# An antibody Fv against a bacterial putative thioesterase

The starting design was an antibody Fv of 231 residues, modelled against a putative thioesterase family protein from bacteria. All structures and binding effects described here were predicted by computation, and none was measured in a laboratory.

Target sequence, possibly one domain of the protein: MNQNTAMETRMMQIVFPNQVNHVGTLFGGHALEWMDMAASIAATRFTRSTVVTVASDKIEFKVPVKVGELIDLVAVVERHGKTSLTVDVKMFSEILITGERKLCTEGKFTMVAVDSDMNPIPIIGLQRP

Starting design: VH: EVQLVQSGAEVKKPGSSVKVSCKASGGIFKKNSISWVRQAPGQGLEWMGGIYPIYDIANYAQKFQGRVTITADESTSTAYMELSSLRSEDTAVYYCARGRGFSLSPLSWGQGTLVTVSS VL: NFMLTQPHSVSESPGKTVTISCTRSSGSIGSKPVYWYQQRPGSAPTTVIYRNDKRPSGVPDRFSGSIDSSSNSASLTISGLKTEDEADYYCQSPGGTGSHLVFGGGTKLTVL

Predicted complex (target, then binder):
Amino acid sequence: MNQNTAMETRMMQIVFPNQVNHVGTLFGGHALEWMDMAASIAATRFTRSTVVTVASDKIEFKVPVKVGELIDLVAVVERHGKTSLTVDVKMFSEILITGERKLCTEGKFTMVAVDSDMNPIPIIGLQRP
Amino acid sequence: EVQLVQSGAEVKKPGSSVKVSCKASGGIFKKNSISWVRQAPGQGLEWMGGIYPIYDIANYAQKFQGRVTITADESTSTAYMELSSLRSEDTAVYYCARGRGFSLSPLSWGQGTLVTVSS
Amino acid sequence: NFMLTQPHSVSESPGKTVTISCTRSSGSIGSKPVYWYQQRPGSAPTTVIYRNDKRPSGVPDRFSGSIDSSSNSASLTISGLKTEDEADYYCQSPGGTGSHLVFGGGTKLTVL
Repeated sequence: MNQNTAMETRMMQIVFPNQVNHVGTLFGGHALEWMDMAASIAATRFTRSTVVTVASDKIEFKVPVKVGELIDLVAVVERHGKTSLTVDVKMFSEILITGERKLCTEGKFTMVAVDSDMNPIPIIGLQRP
Repeated sequence: EVQLVQSGAEVKKPGSSVKVSCKASGGIFKKNSISWVRQAPGQGLEWMGGIYPIYDIANYAQKFQGRVTITADESTSTAYMELSSLRSEDTAVYYCARGRGFSLSPLSWGQGTLVTVSS
Repeated sequence: NFMLTQPHSVSESPGKTVTISCTRSSGSIGSKPVYWYQQRPGSAPTTVIYRNDKRPSGVPDRFSGSIDSSSNSASLTISGLKTEDEADYYCQSPGGTGSHLVFGGGTKLTVL
């Protein structure tokens, strides 16, 4: 039996001035967009199929992120059923000059593999003969 | 064209529950999504939650989490929204709305169901 | 986790053109599709624009939708204004995950 190993998908982004509020912290809406993208990439790479997000946890932004900080998104397929999968997405910030790194938020995304008619299809994942 | 027909108006007492039905016709029920949107008198549209019947997965607005339950019955092509612990602030017209595929965003709307909460 | 802000009211004369704005508070307006709904008094909403700029069957081509990335906003434009266009108009977009919906506060259009 092939054992699916977790595949880590990483996305990095610098926080620019137009992505922050009046006190210089990243808007939660931008962060959510990036987390959903990271989850979609991880799920697509795992399934080699079209995937859709059908649910997510409530996502809380615990640590504010400032202009010029590096966002490092780490997405991992945590588990899967027949047609659905759970992707865990962690968002870290890093101060580039010092290398100080903190976990800013985490969320779980429920994804479904679909065909071109949007019907659920079986997940095969990364397989070895 | 998909049509949505909702159950009739209801008058409820504070603390009770209401269950509104939304029957879909003219399409394949499994390939739609159903959202529930309410409108208090003189107010705007407020999304309560929605369901993907093909996956039996419902999503809820945070404001209603714990008070609202959205379900679907594929055999009757009917979605349901149940709101519990009713208060006078819940007096509103409740709409169901159909989205296509994996979009919860409305494309077709039901006629609305007035729910009045009064003692 | 964002808001959609619309003007409270707009007015214009019959035959003229009106534009109703819908500004997104955080995240890119272009990241998720924008929808527009018309609600006449006492009636259920109807969809006039879906997925930014598309019209459902039966909606006149004088209704159009657009996206402006620079102002982070969507717009509903109604040309050749008719008295029957007097209604409340709402924009709507899915939340960041697509699993939630956000409505604008609505705009009352008066046709003078």

Binder residues carry H: for the heavy chain or L: for the light chain, and target residues carry no prefix. Numbering runs sequentially along each chain and follows no antibody scheme.

The Fv sat with its heavy-chain loops on a patch of target valines. In CDR-H2, H:Tyr52 and H:Ile57 rested against the target's strand residue Val54, H:Asn59 hydrogen-bonded to the backbone of that valine, and H:Tyr55 lay on target Val112. From CDR-H3, H:Phe102 covered target Val52, Val54 and Val114.

## CDR-H2 and the light-chain loops

Variant 1 carried H:p.Asn59Leu. If this substitution was made, the binder was predicted to bind the target worse than the starting design did. The amide of H:Asn59 had bonded to the backbone of target Val54, which leucine, similar in size but nonpolar, could not do. No reliable pose emerged for the variant, so the missing bond was only a possible contributor. The starting design remained the running best.

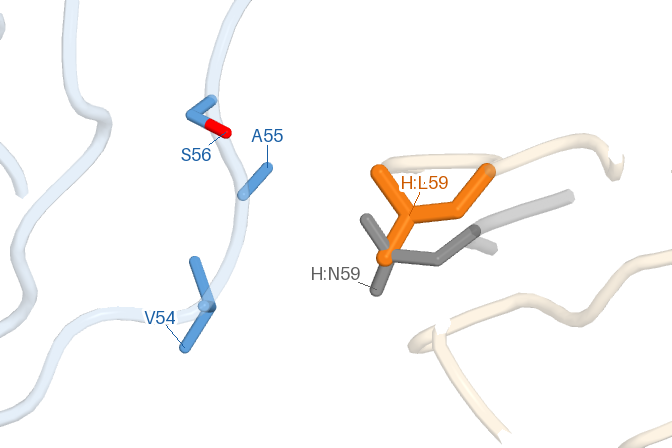
The site of H:p.Asn59Leu, with the old side chain in gray, the new one in orange, and target Val54, Ala55 and Ser56 in blue. Each close-up shows one of several predicted models, with close polar atoms joined by dashes; the discussion ignores those that don't recur across predictions.

Variant 2 carried H:p.Asn59Thr + L:p.Ser28Leu. From what the model said, the pair likely had little effect on binding. H:Thr59 gave up the bond to target Val54 and found no lasting contact, while position L:28 in CDR-L1 had no stable partner before or after. The pose shifted, L:Arg51 formed a salt bridge with target Asp117, and L:Thr97 settled against target Leu32. These gains may have offset the lost bond, which evidently was not indispensable in every pose. Neither substitution was kept.

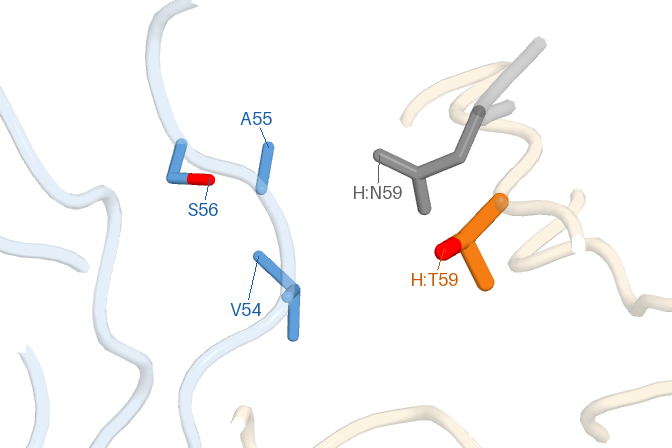
The site of H:p.Asn59Thr, beside target Val54, Ala55 and Ser56.

Variant 3 carried H:p.Tyr52Arg + L:p.Ser99Asn. Its predicted affinity, set against the running best, came out behind. H:Tyr52 had leaned on target Val54, and L:Ser99 in CDR-L3 had grazed it. The variant could not be placed with confidence, leaving its new contacts unknown. A charged arginine seemed a poor replacement for an aromatic ring beside a valine, but its effect could not be separated from that of the asparagine. Both were dropped.

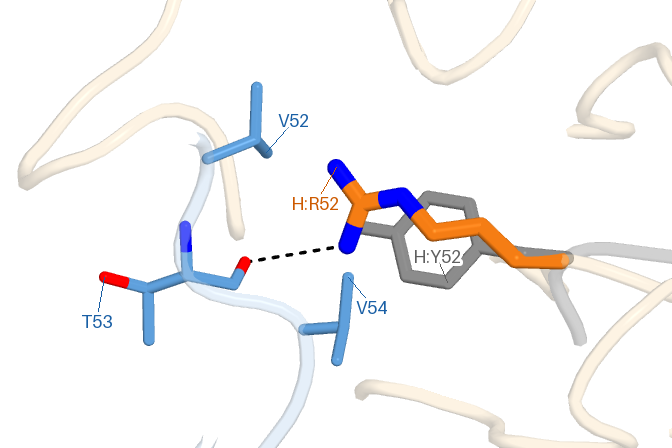
The site of H:p.Tyr52Arg, with target Val52, Thr53 and Val54.

Variant 4 carried L:p.Ser28Asn. With this substitution made, the binder was expected to bind the target about equally well. Neither serine nor asparagine held a contact with the target, so the exchange of small polar side chains probably had nothing to act on. The running best stayed as it was.

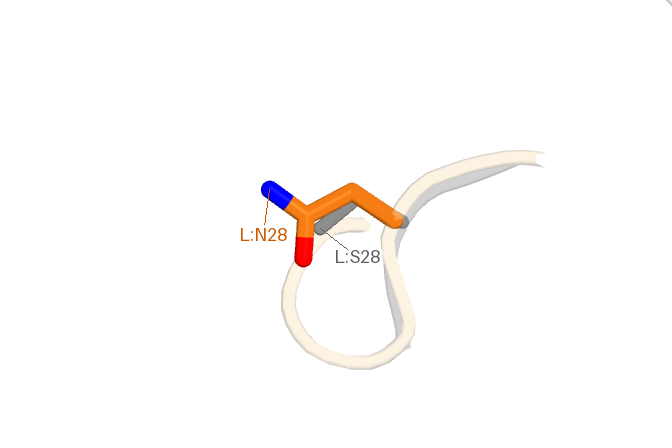
The site of L:p.Ser28Asn, with the old binder laid onto the new pose and no target residue near enough to be drawn.

Variant 5 carried H:p.Tyr55Leu + L:p.Gly98Ser. According to the model, the pair likely enhanced binding by a large margin. Where H:Tyr55 had lain on target Val112, H:Leu55 lay on target Val54. L:Gly98 had made no lasting contact, whereas L:Ser98 brushed target Asp36, Val52 and Thr53. Leucine may have fitted the aliphatic patch more easily than the longer, hydroxyl-tipped tyrosine, and serine may have steadied CDR-L3 by replacing a flexible glycine. These modest contact changes did not fully explain so large a gain, and neither substitution could be credited alone. Both were carried forward in the new running best.

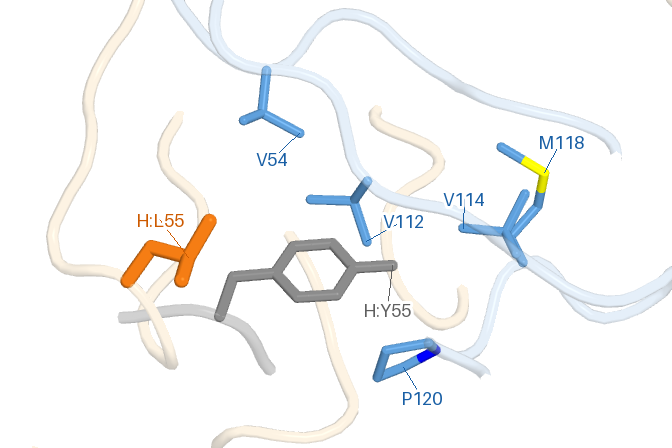
The site of H:p.Tyr55Leu, among target Val54, Val112, Val114, Met118 and Pro120.

Variant 6 carried H:p.Tyr52His. Its computed affinity came out even with that of the running best. Histidine rested on target Val54 as tyrosine had, suggesting that a smaller flat ring could serve here. H:Leu55 lost its contact with target Val54 and H:Phe102 its contact with target Val114, at no evident net cost. Tyrosine was retained.

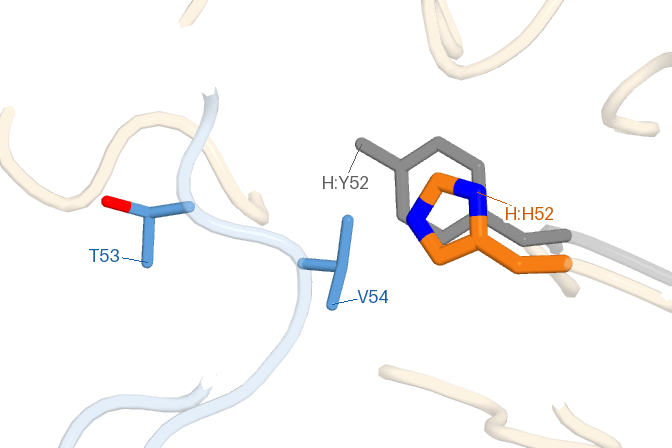
The site of H:p.Tyr52His, next to target Thr53 and Val54.

## CDR-H3 and the target loop around Met118

Variant 7 carried H:p.Arg100Phe + H:p.Phe102Gly. If both substitutions were made, the binder was predicted to bind the target worse. In the running best, H:Arg100 lay against target Asp117 and formed a salt bridge with it. H:Phe102 covered target Val54, Val112, Val114 and Pro120, and its backbone hydrogen-bonded to that of target Met118.

In the variant, H:Phe100 rested on target Met118 and the salt bridge was gone. H:Gly102 kept the backbone bond but had no side chain to cover the valines. H:Leu55 and H:Ile57 also left target Val54, and H:Ser103 left target Met118. A new hydrogen bond from L:Ser31 to target Glu33 and a contact between L:Ser99 and target Ala55 apparently did not compensate. The lost charge, the lost nonpolar packing or both could have been responsible, and the pair was discarded.

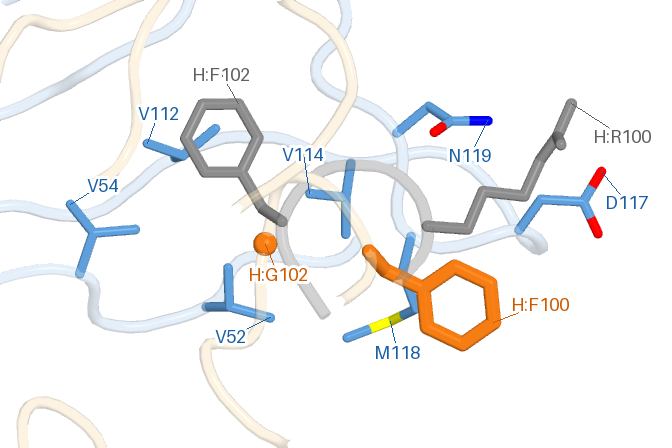
The sites of H:p.Arg100Phe + H:p.Phe102Gly, with target Val52, Val54, Val112, Val114, Asp117, Met118 and Asn119.

Variant 8 carried H:p.Gly101Thr. By the model's account, this likely left binding about the same. Glycine had skimmed target Asp117, Met118 and Asn119, and threonine skimmed only Met118. As the pose shifted, H:Ile54 met target Pro120, H:Leu55 met target Val112, and H:Phe102 gained packing against target Met118. In exchange, packing was lost between H:Ile57 and target Ala55, H:Arg100 and target Asp117, and H:Phe102 and target Val112. The gains and losses appeared to cancel, and glycine stayed.

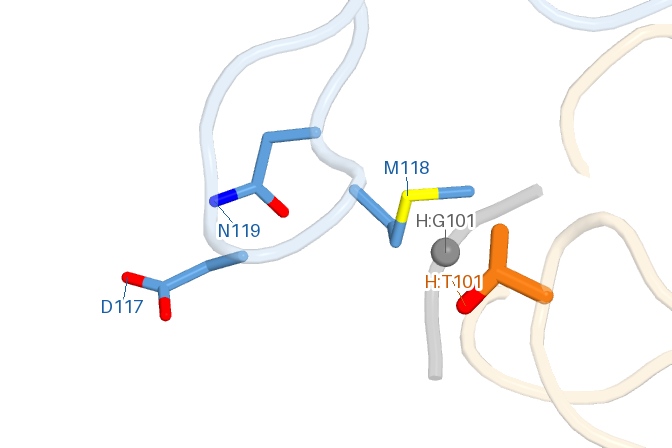
The site of H:p.Gly101Thr, alongside target Asp117, Met118 and Asn119.

## CDR-L3 between the target's helix and strand

Variant 9 carried L:p.Gly96Tyr. Set against the running best, its modelled affinity came out ahead. Glycine had made only glancing contact with target Glu33 and Asp36, whereas tyrosine lay along the helix on target Gly29, Leu32 and Glu33. A glycine in a helix leaves an open surface, and the ring plausibly used that space at target Gly29 while covering the neighbouring side chains. H:Leu55 came away from target Val54 and H:Ile57 from target Ala55, but the new packing seemed to outweigh this. The variant became the running best.

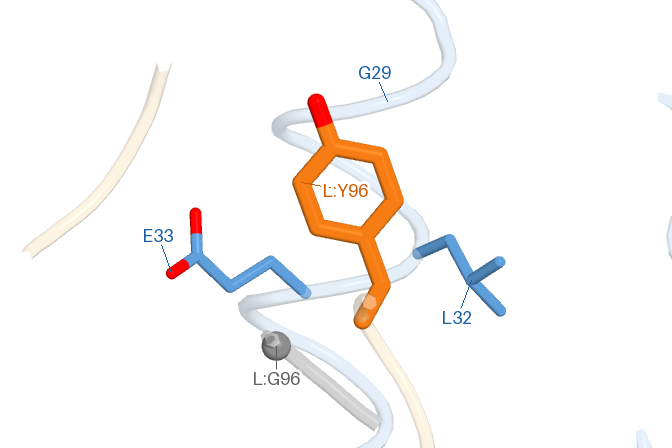
The site of L:p.Gly96Tyr, with target Gly29, Leu32 and Glu33.

Variant 10 carried L:p.Ser98Val. With this change made, the binder was expected to bind the target less well. In the running best, L:Ser98 hydrogen-bonded to the backbone of target Thr53. Valine, lacking a hydroxyl, instead pressed against target Thr53 and Ala55, and the pose moved. H:Leu55 regained target Val54, H:Ile57 regained target Ala55, and L:Arg51 formed a salt bridge with target Asp117. On the helix, however, the salt bridges from L:Arg24 to target Glu33 and from L:Lys32 to target Asp36 broke, and L:Tyr96 lifted off target Gly29. A small polar residue here may therefore have helped keep the light chain seated. Serine was retained.

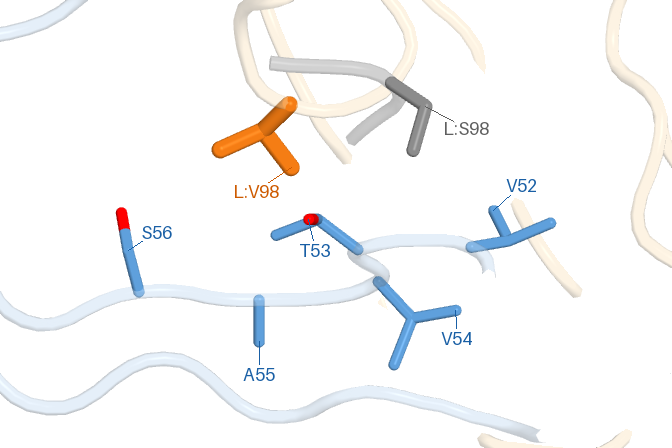
The site of L:p.Ser98Val, along target Val52, Thr53, Val54, Ala55 and Ser56.

## The heavy-chain loops over the valine patch

Variant 11 carried H:p.Phe102Val. From what the model said, this likely enhanced binding. Phenylalanine had covered target Val54, Val112, Val114 and Pro120. Valine nestled against target Val54, Met118 and Pro120 and preserved the backbone hydrogen bond to Met118. Nearby, H:Ile54 reached target Pro120, and H:Leu55 reached target Val54 and Val112. The smaller side chain probably let CDR-H2 close in while still offering nonpolar surface, which the glycine of variant 7 had lacked. The substitution joined the running best.

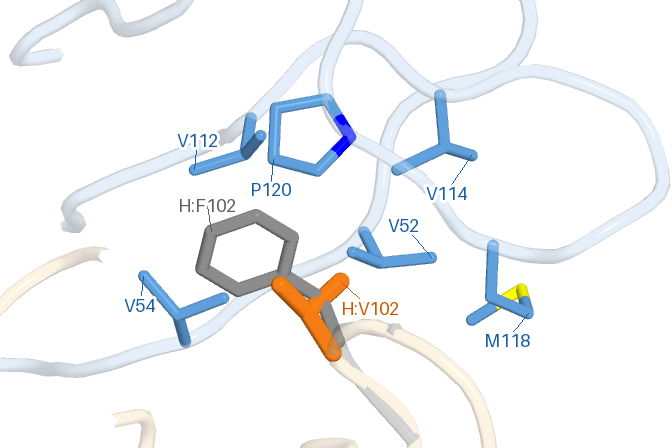
The site of H:p.Phe102Val, among target Val52, Val54, Val112, Val114, Met118 and Pro120.

Variant 12 carried H:p.Leu55Val. Its predicted affinity fell behind that of the running best. Leucine had sat on target Val54 and Val112, but the shorter valine only grazed them and target Ser84. H:Val102 traded target Val54 and Met118 for target Val52 and Val112 as packing partners, and H:Ile57 picked up target Ala55. Position H:55 thus seemed to need leucine's reach and shape as well as its hydrophobicity, and leucine stayed.

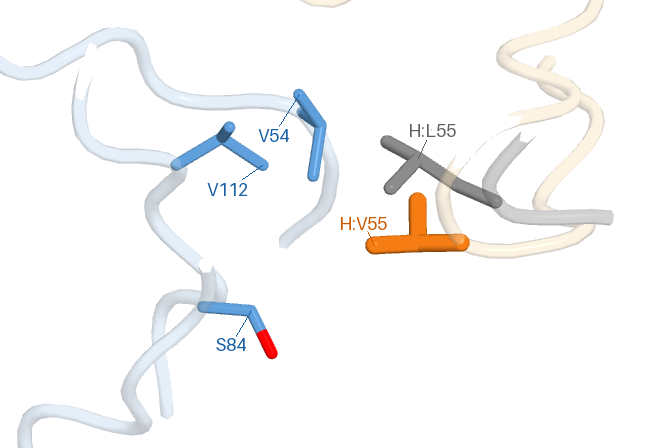
The site of H:p.Leu55Val, with target Val54, Ser84 and Val112.

Variant 13 carried H:p.Tyr52Val. If this substitution was made, the binder was computed to bind the target worse. The tyrosine ring had rested on target Val54, while H:Val52 held no lasting contact. H:Val102 lost its packing against target Met118, L:Arg24 its salt bridge with target Glu33, and L:Tyr96 its contact with target Gly29. In return, H:Arg100 formed a salt bridge with target Asp117 and L:Tyr96 reached target Asp36. Together with the tolerated histidine, this suggested that a ring at H:52 spanned a gap that a short branched side chain could not. The substitution was dropped.

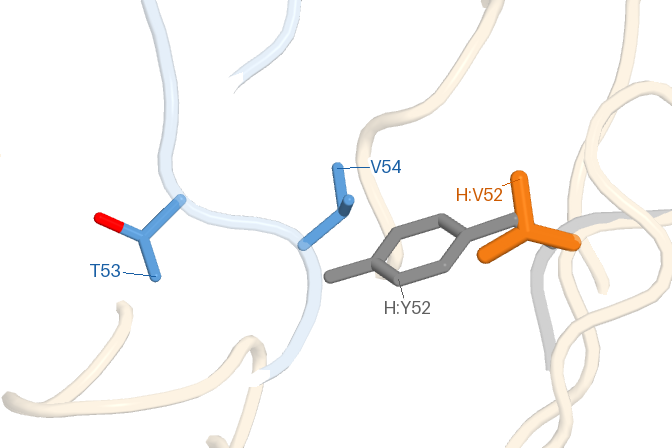
The site of H:p.Tyr52Val, beside target Thr53 and Val54.

## CDR-H3 and CDR-L1 at the polar rim

Variant 14 carried H:p.Arg100Lys. The model indicated that this likely made little difference to binding. Arginine had lain against target Asp117, and lysine did the same while also forming a salt bridge. Either long, positively charged side chain appeared to suit the aspartate, and the added bridge brought no clear predicted benefit. Arginine was retained.

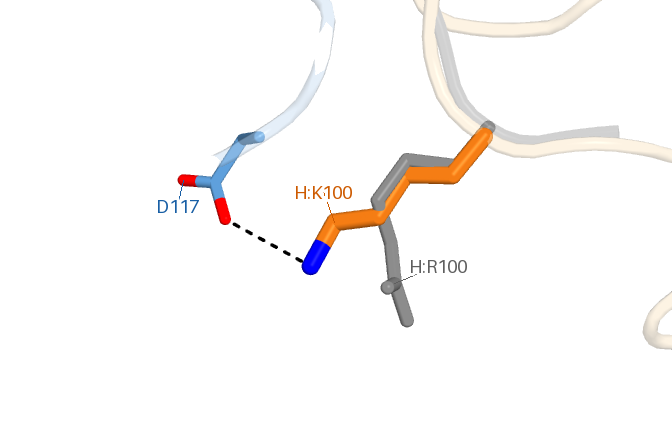
The site of H:p.Arg100Lys, with target Asp117.

Variant 15 carried L:p.Ser26Thr. Its modelled affinity, set against the running best, came out even. Serine had brushed target His30, and threonine made no stable contact. So light a touch had probably contributed little, and the running best was unchanged.

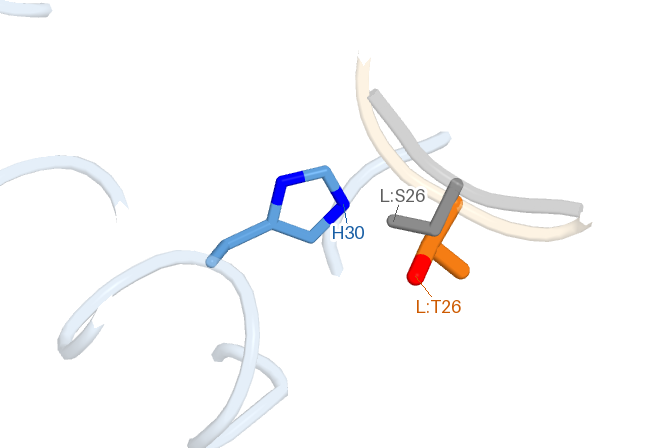
The site of L:p.Ser26Thr, with target His30.

## The interface as a whole

The best design overall was variant 11, which differed from the start by H:p.Tyr55Leu + H:p.Phe102Val + L:p.Gly96Tyr + L:p.Gly98Ser. It was predicted to bind far better than the starting design, and its interface was modelled with confidence.

Final design: VH: EVQLVQSGAEVKKPGSSVKVSCKASGGIFKKNSISWVRQAPGQGLEWMGGIYPILDIANYAQKFQGRVTITADESTSTAYMELSSLRSEDTAVYYCARGRGVSLSPLSWGQGTLVTVSS VL: NFMLTQPHSVSESPGKTVTISCTRSSGSIGSKPVYWYQQRPGSAPTTVIYRNDKRPSGVPDRFSGSIDSSSNSASLTISGLKTEDEADYYCQSPGYTSSHLVFGGGTKLTVL

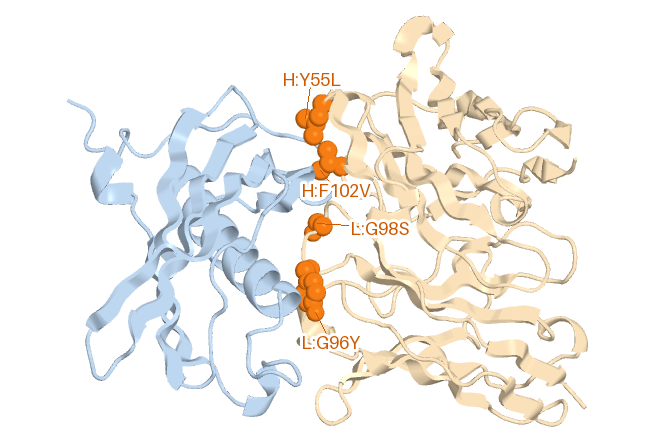
The whole final complex, with the target in pale blue, the binder in pale orange, and the side chains that differ from the start as orange spheres.

The predictions favored a binder that covered target Val54, Val112, Met118 and Pro120 with well-fitted, mostly nonpolar side chains. That meant a ring at H:52, either tyrosine or histidine, a leucine at H:55, and a compact valine at H:102 with its backbone bonded to target Met118. H:Ile54 and H:Ser103 completed this surface, H:Asn59 bonded to the backbone of target Val54, and either arginine or lysine at H:100 suited target Asp117.

On the light chain, they favored tyrosine at L:96 against the helix and serine over valine at L:98. L:Arg24 and L:Lys32 paired with target Glu33 and Asp36, L:Thr97 lay between helix and strand, and L:Ser99 made a backbone hydrogen bond with target Thr53. The substitutions tried at L:26, L:28 and H:101 offered no predicted gain.

The predictions disfavored valine at H:52, H:55 or L:98 and leucine at H:59. They also disfavored arginine at H:52 with asparagine at L:99, and phenylalanine at H:100 with glycine at H:102, though these were judged only as pairs. Hydrophobicity alone was not enough for this target, which in the models preferred side chains long enough to reach its valines and compact enough to leave room for the neighbouring loops.